The starting design is a nanobody with no reliably predicted position on its target, the bacterial molybdopterin synthase sulfur carrier subunit. Every structure and outcome here is computed, and none is measured.

Target: MNGPDGLMLVTVKFLASYAEQVGEDEVDLMLPPSSTVADLLDQLRQRFPRWGKMVDQPLVARNLEYVRPEQVLEDGDEVAFFPPVSGG

Starting design: QVKLEESGGGLVQAGGSLRLSCAASGRTFSIRRMGWFRQTPGKERELVAAIDFITGITHYADSVKGRFTISRDNAKSTVYLQMNSLKPEDTAVYYCAATEKDSYVLYWGPGTQVTVSS

Folding the sequences together gives this model.
Amino acid sequence: MNGPDGLMLVTVKFLASYAEQVGEDEVDLMLPPSSTVADLLDQLRQRFPRWGKMVDQPLVARNLEYVRPEQVLEDGDEVAFFPPVSGG
Amino acid sequence: QVKLEESGGGLVQAGGSLRLSCAASGRTFSIRRMGWFRQTPGKERELVAAIDFITGITHYADSVKGRFTISRDNAKSTVYLQMNSLKPEDTAVYYCAATEKDSYVLYWGPGTQVTVSS
Repeated sequence: MNGPDGLMLVTVKFLASYAEQVGEDEVDLMLPPSSTVADLLDQLRQRFPRWGKMVDQPLVARNLEYVRPEQVLEDGDEVAFFPPVSGG
Repeated sequence: QVKLEESGGGLVQAGGSLRLSCAASGRTFSIRRMGWFRQTPGKERELVAAIDFITGITHYADSVKGRFTISRDNAKSTVYLQMNSLKPEDTAVYYCAATEKDSYVLYWGPGTQVTVSS
């Protein structure tokens, strides 16, 4: 069940080199209902603009499973962002 | 950088009242929204109340509507939570939170314990 008024608390983890680039390894967001991974990524690019300009096609895991940008998020989700291994 | 400092927590009997305060310092001109979350051990934080510093629009969890009132003092960059008719289930650590303009990323305060005894 979602939080009050439908807003969602989502925790983001930045892994590997992303943590150094962002300067934090974890942040929390209170997102509107029906927000997707793509929406989340847009918010992170705005909050961390240097990282946002550098990031290209990150790997994304929702609750330890790889997901596509269209994945709808739920209250309490943990979303990890990884740089791709070789090539980008 | 925005820093949040909470005060006003403590122990109170059921049916009583407490008022929490949260003062923001640092780059406070960028704050858009402030509010309160609460957390009990082993559970996720839940939103209790929030206020938009520009519009004054408020939001409340259903479990606190009619009992809790959030208010603001823009000149002091401070938000208050008046908690009336407290129940044992209101026992939790209460965290102040804030967001900046055009962002949903949260800044958190260190939290203040509220304990409601029966």

Numbering runs sequentially along each chain, not by an antibody scheme. Each step edits the binder and is compared with the baseline, the best design so far.

## Step 1

Problem: What is the expected effect of Met34Val in CDR1 with Val105Ile in CDR3?

Solution: They are expected to enhance binding, and both enter the baseline. A definite pose emerges, with Ile105 against the target's Leu29 and Arg47, while Val34 makes no lasting contact. Isoleucine's extra carbon may fill that surface better, but neither edit is tested alone.

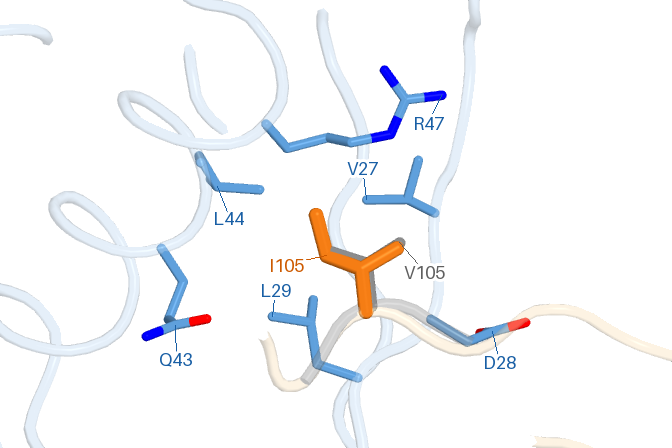
Val105Ile near target Leu29 and Arg47, with the old side chain gray, the new one orange and target residues blue. Here and below, any dashes link polar atoms that lie close in one sampled model; the discussion ignores those that don't recur across predictions.

## Step 2

Problem: True or false: Tyr104Arg in CDR3 would outperform the baseline.

Solution: False, it is predicted to underperform badly. Tyr104 lies against target Leu29 through Pro32 and Gln43, and its backbone hydrogen-bonds to Met30 and Gln43. Arginine leaves no dependable pose, perhaps because a flexible, charged chain replaces a ring poorly on this largely nonpolar patch.

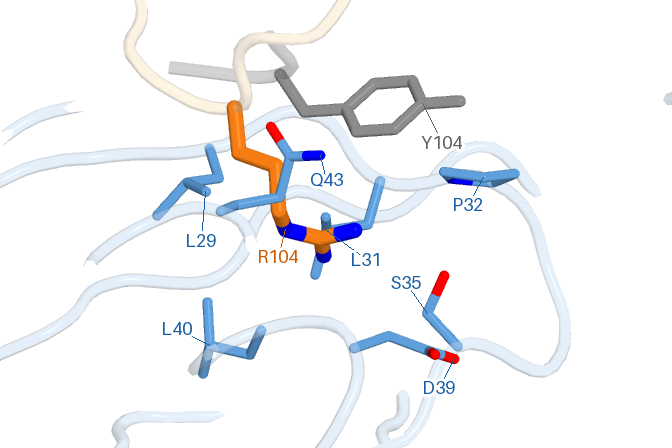
Tyr104Arg laid onto the baseline pose, near target Leu31, Pro32 and Gln43.

## Step 3

Problem: Would you expect Ala50Gly in CDR2 with Leu106Phe in CDR3 to destabilise the complex?

Solution: Yes, it is likely much destabilised. In the baseline, Ala50 only grazes target Leu7, while Leu106 rests on target Asp28, Leu29 and Met30 and shares a backbone hydrogen bond with Asp28. The pose becomes uncertain. Phenylalanine may fit poorly, though the glycine could also contribute.

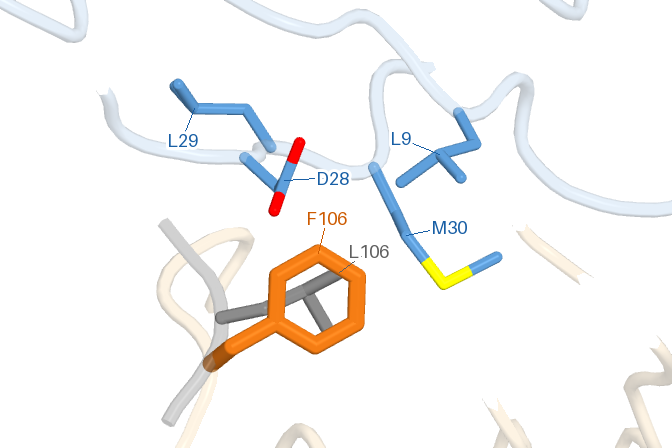
Leu106Phe beside target Leu9, Asp28, Leu29 and Met30.

## Step 4

Problem: Predict the consequence of His59Tyr in CDR2 with Leu106Phe for target engagement.

Solution: Probably far weaker engagement. His59 lightly brushes target Pro4, Asp5 and Leu7, and the variant has no settled pose. Leu106Phe is common to this step and the previous one, which makes it the likelier cause without isolating it.

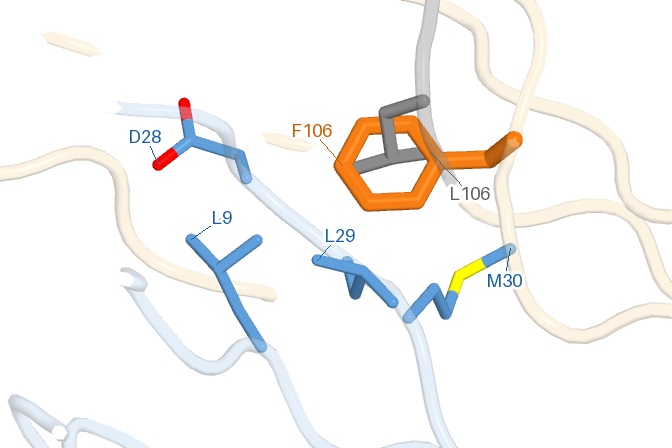
Leu106Phe near target Asp28, Leu29 and Met30.

## Step 5

Problem: How does Ser103Trp with Tyr104Trp, both in CDR3, look for binding?

Solution: Poor; predicted binding deteriorates. Ser103 has only a glancing contact with target Gln43, whereas Tyr104 is central to the interface. With two bulky rings side by side, the model cannot place the binder reliably. This step alone cannot say which ring is responsible.

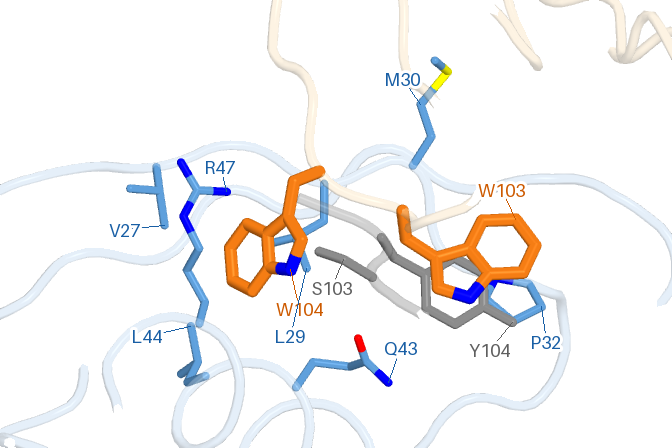
Ser103Trp and Tyr104Trp near target Met30, Pro32 and Gln43.

## Step 6

Problem: How would you describe the impact of Tyr104Trp alone?

Solution: Positive, most likely, and it joins the baseline. Trp104 keeps both backbone hydrogen bonds and covers target Met30, Leu31, Pro32 and Gln43, though it loses Leu29. The binder's His59 also settles onto target Leu7. A broader ring seems to suit this patch, which points to Ser103Trp as the liability in step 5.

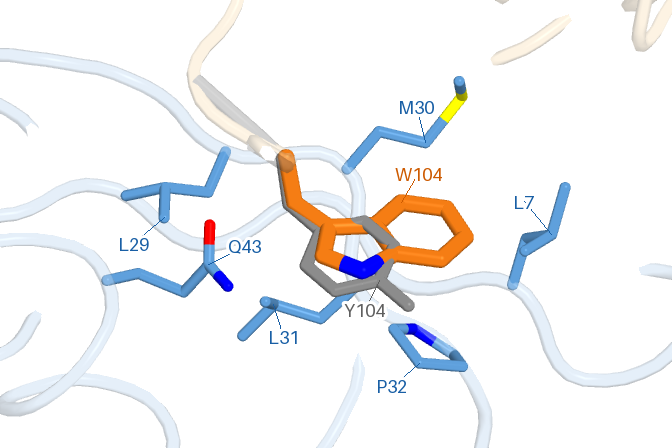
Tyr104Trp beside target Met30, Leu31, Pro32 and Gln43.

## Step 7

Problem: What should Ile105Asn in CDR3 do to binding?

Solution: It is expected to diminish binding sharply. Isoleucine presses against target Leu29 and Arg47, and with asparagine no clear pose remains. A polar amide is probably a poor partner for leucine and the hydrocarbon stretch of arginine.

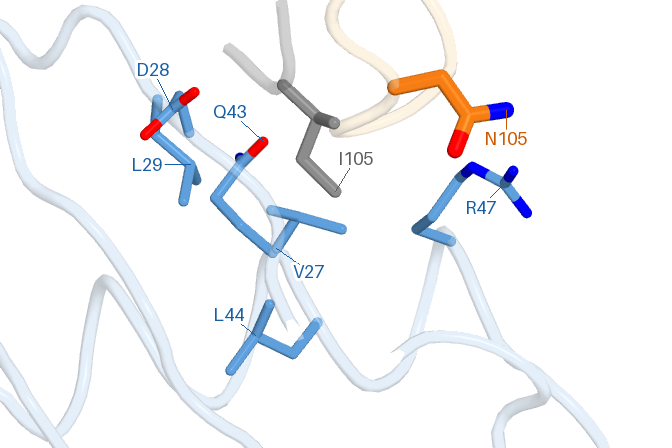
Ile105Asn laid onto the baseline pose, near target Leu29 and Arg47.

## Step 8

Problem: True or false: Arg33Asp in CDR1 would beat the baseline.

Solution: False, it is predicted to fall far behind. Arg33 leans on target Met30, while the short, negatively charged aspartate holds no contact. The binder's Trp104 gains target Leu29 and its Ile105 gains target Phe48, without making up the loss. The contacts alone do not establish the cause.

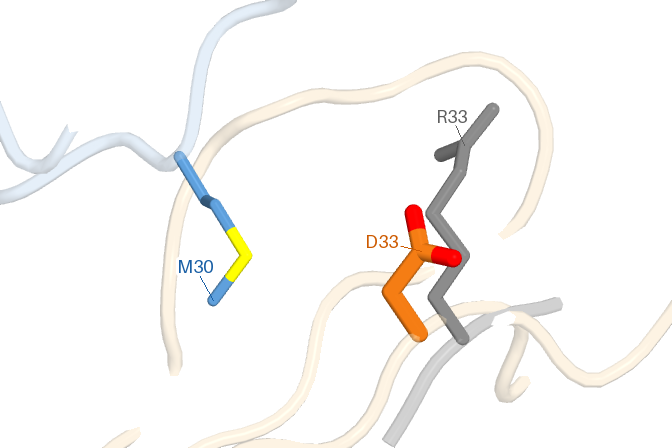
Arg33Asp near target Met30.

## Step 9

Problem: Would Phe53Trp in CDR2 destabilise the complex?

Solution: Yes, the model expects marked destabilisation. Neither ring stays in touch with the target, so contacts do not explain the result.

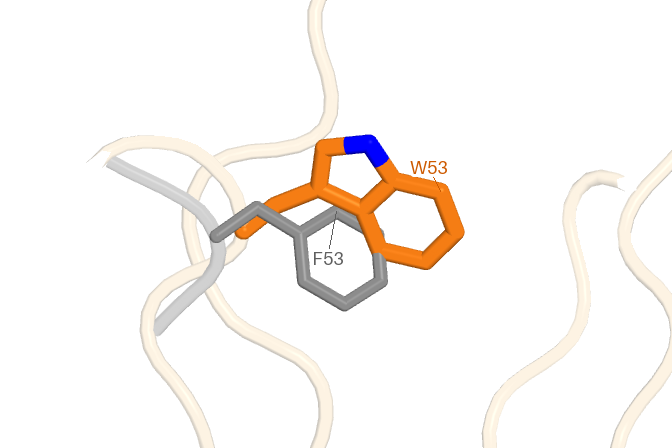
Phe53Trp, with no target residue close enough to draw.

## Step 10

Problem: Predict how Thr55Gly in CDR2 affects target engagement.

Solution: Probably stronger engagement, and the edit is carried forward. Neither threonine nor glycine makes a persistent target contact. Glycine might let the loop turn more easily, but the interface offers no explanation.

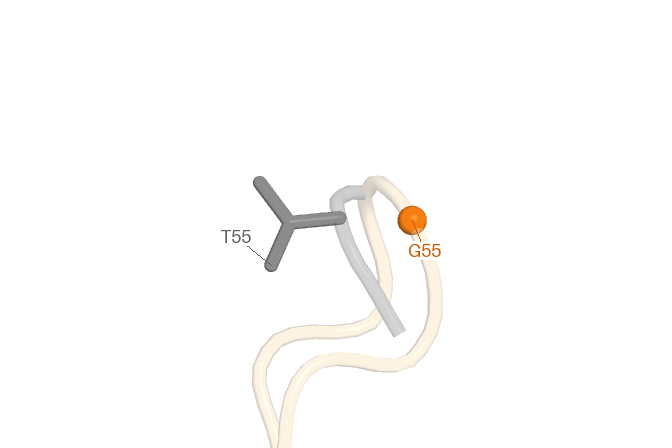
Thr55Gly, with no target residue within drawing range.

## Step 11

Problem: How does Ile105Glu with Leu106Ile in CDR3 look for binding?

Solution: Very poor; predicted binding drops steeply. The original pair covers target Asp28 through Met30 and Arg47, and the new pair finds no reliable pose. Glutamate brings charge next to Leu29, and isoleucine moves a branch closer to the hydrogen-bonded backbone. Either could be harmful.

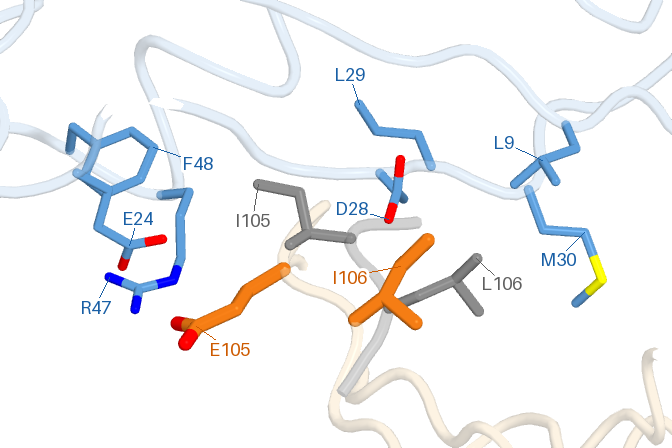
Ile105Glu and Leu106Ile laid onto the baseline pose, near target Asp28, Leu29, Met30 and Arg47.

## Step 12

Problem: How would you describe the impact of Arg33Tyr in CDR1?

Solution: Strongly negative, most likely. Tyrosine rests on target Met30 just as arginine does, and the binder's Ile105 adds a contact with target Phe48. These contacts do not account for the decline, and touching Met30 is evidently not enough.

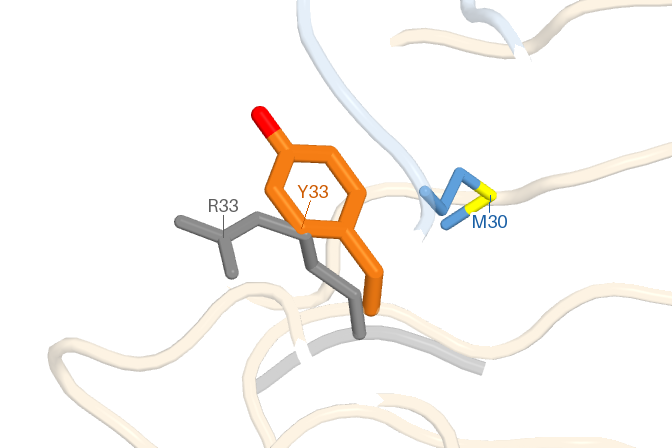
Arg33Tyr beside target Met30.

## Step 13

Problem: What is the expected effect of Arg32Gly with Arg33Tyr, both in CDR1?

Solution: They are expected to enhance binding, and both join the baseline. Position 32 has no regular target contact before or after. Tyr33 takes over arginine's contact with target Met30, which the binder's Ala50 now also reaches. Only Arg32Gly separates this variant from step 12, so glycine may give the loop freedom to accommodate tyrosine. Arg32Gly is not tested alone.

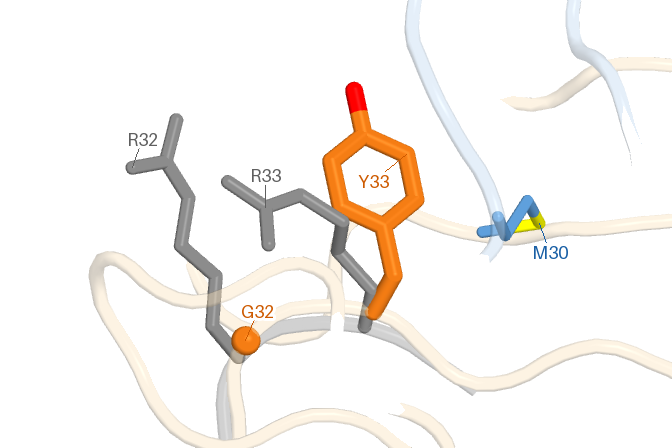
Arg32Gly and Arg33Tyr near target Met30.

## Step 14

Problem: True or false: Ile105Asn would outperform the current baseline.

Solution: False, it is again predicted to do far worse. Isoleucine still sits on target Leu29 and Arg47, and asparagine again leaves the pose unresolved. The intervening CDR1 and CDR2 edits apparently do not relieve the need for nonpolar packing here.

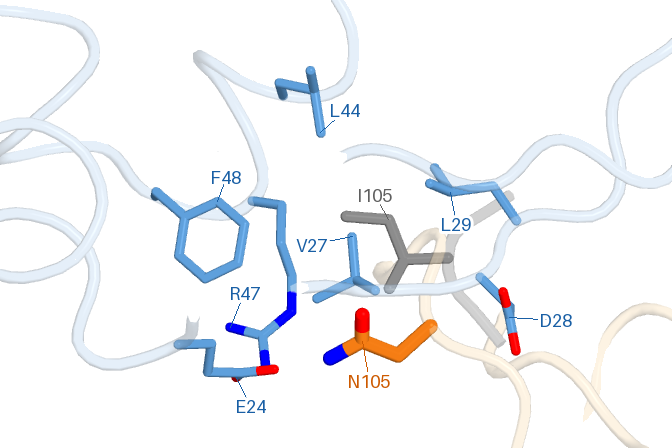
Ile105Asn near target Leu29, Arg47 and Phe48.

## Step 15

Problem: Would you expect Ile105Asp to destabilise the complex?

Solution: Yes, it is likely destabilised severely. Aspartate could in principle form a salt bridge with target Arg47, yet no dependable pose appears. Isoleucine's packing against that residue and Leu29 seems to matter more than complementary charge.

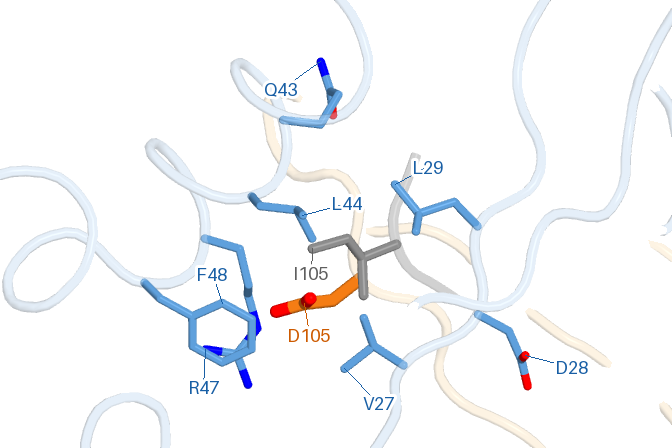
Ile105Asp laid onto the baseline pose, near target Leu29 and Arg47.

## Step 16

Problem: Predict the consequence of Thr58Val in CDR2 with Leu106Tyr in CDR3.

Solution: Probably much weaker engagement. Thr58 only skims target Asp5, while Leu106 lies along target Asp28 through Met30. The variant has no well-defined pose. As with phenylalanine, a ring at 106 may disturb the backbone pairing, though the companion edit clouds that inference.

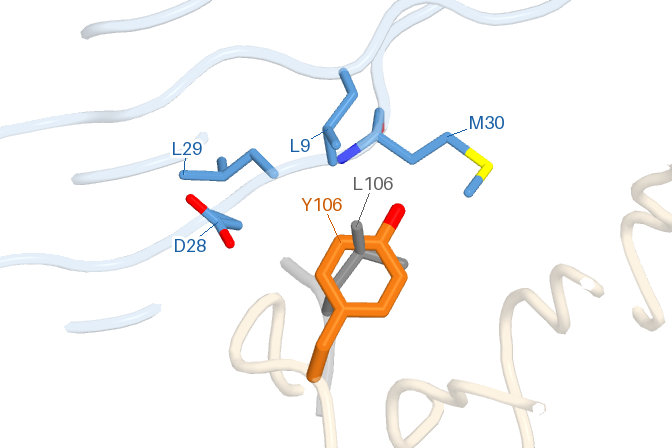
Leu106Tyr beside target Leu9, Asp28, Leu29 and Met30.

## The final design

The best design comes from step 13 and carries Arg32Gly, Arg33Tyr, Met34Val, Thr55Gly, Tyr104Trp and Val105Ile. It is predicted to bind far better than the start, with a confidently modelled interface.

Final design: QVKLEESGGGLVQAGGSLRLSCAASGRTFSIGYVGWFRQTPGKERELVAAIDFIGGITHYADSVKGRFTISRDNAKSTVYLQMNSLKPEDTAVYYCAATEKDSWILYWGPGTQVTVSS

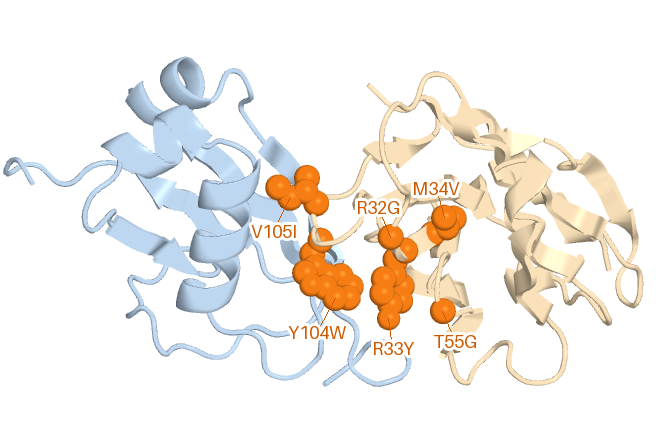
The final complex, with the target pale blue, the binder pale orange and side chains that differ from the start as orange spheres.

## What this target wants

The predictions favor a CDR3 that runs along the target's Asp28 to Leu31 strand, with backbone hydrogen bonds from binder positions 104 and 106. Position 104 suits a broad aromatic, preferably tryptophan, reaching target Pro32 and Gln43. Position 105 suits nonpolar isoleucine against target Leu29 and Arg47. Position 106 is best left as leucine, although its replacements are only tested in pairs.

Around this core, the binder's Tyr33 and Ala50 meet target Met30, and His59 hydrogen-bonds to target Asp5 and rests on Leu7. The framework adds mostly nonpolar cover: Phe37 on target Leu9, Leu47 on target Pro4, Leu7 and Met30, and Trp108 on target Leu9 and Asp28, with a hydrogen bond to the latter. Glycine is favored at binder position 55, and at 32 alongside Tyr33.

In the binder, the predictions disfavor arginine at 104, polar or acidic residues at 105, aspartate at 33, Tyr33 beside Arg32, tryptophan at 53 or beside Trp104 at 103, and probably aromatic rings at 106.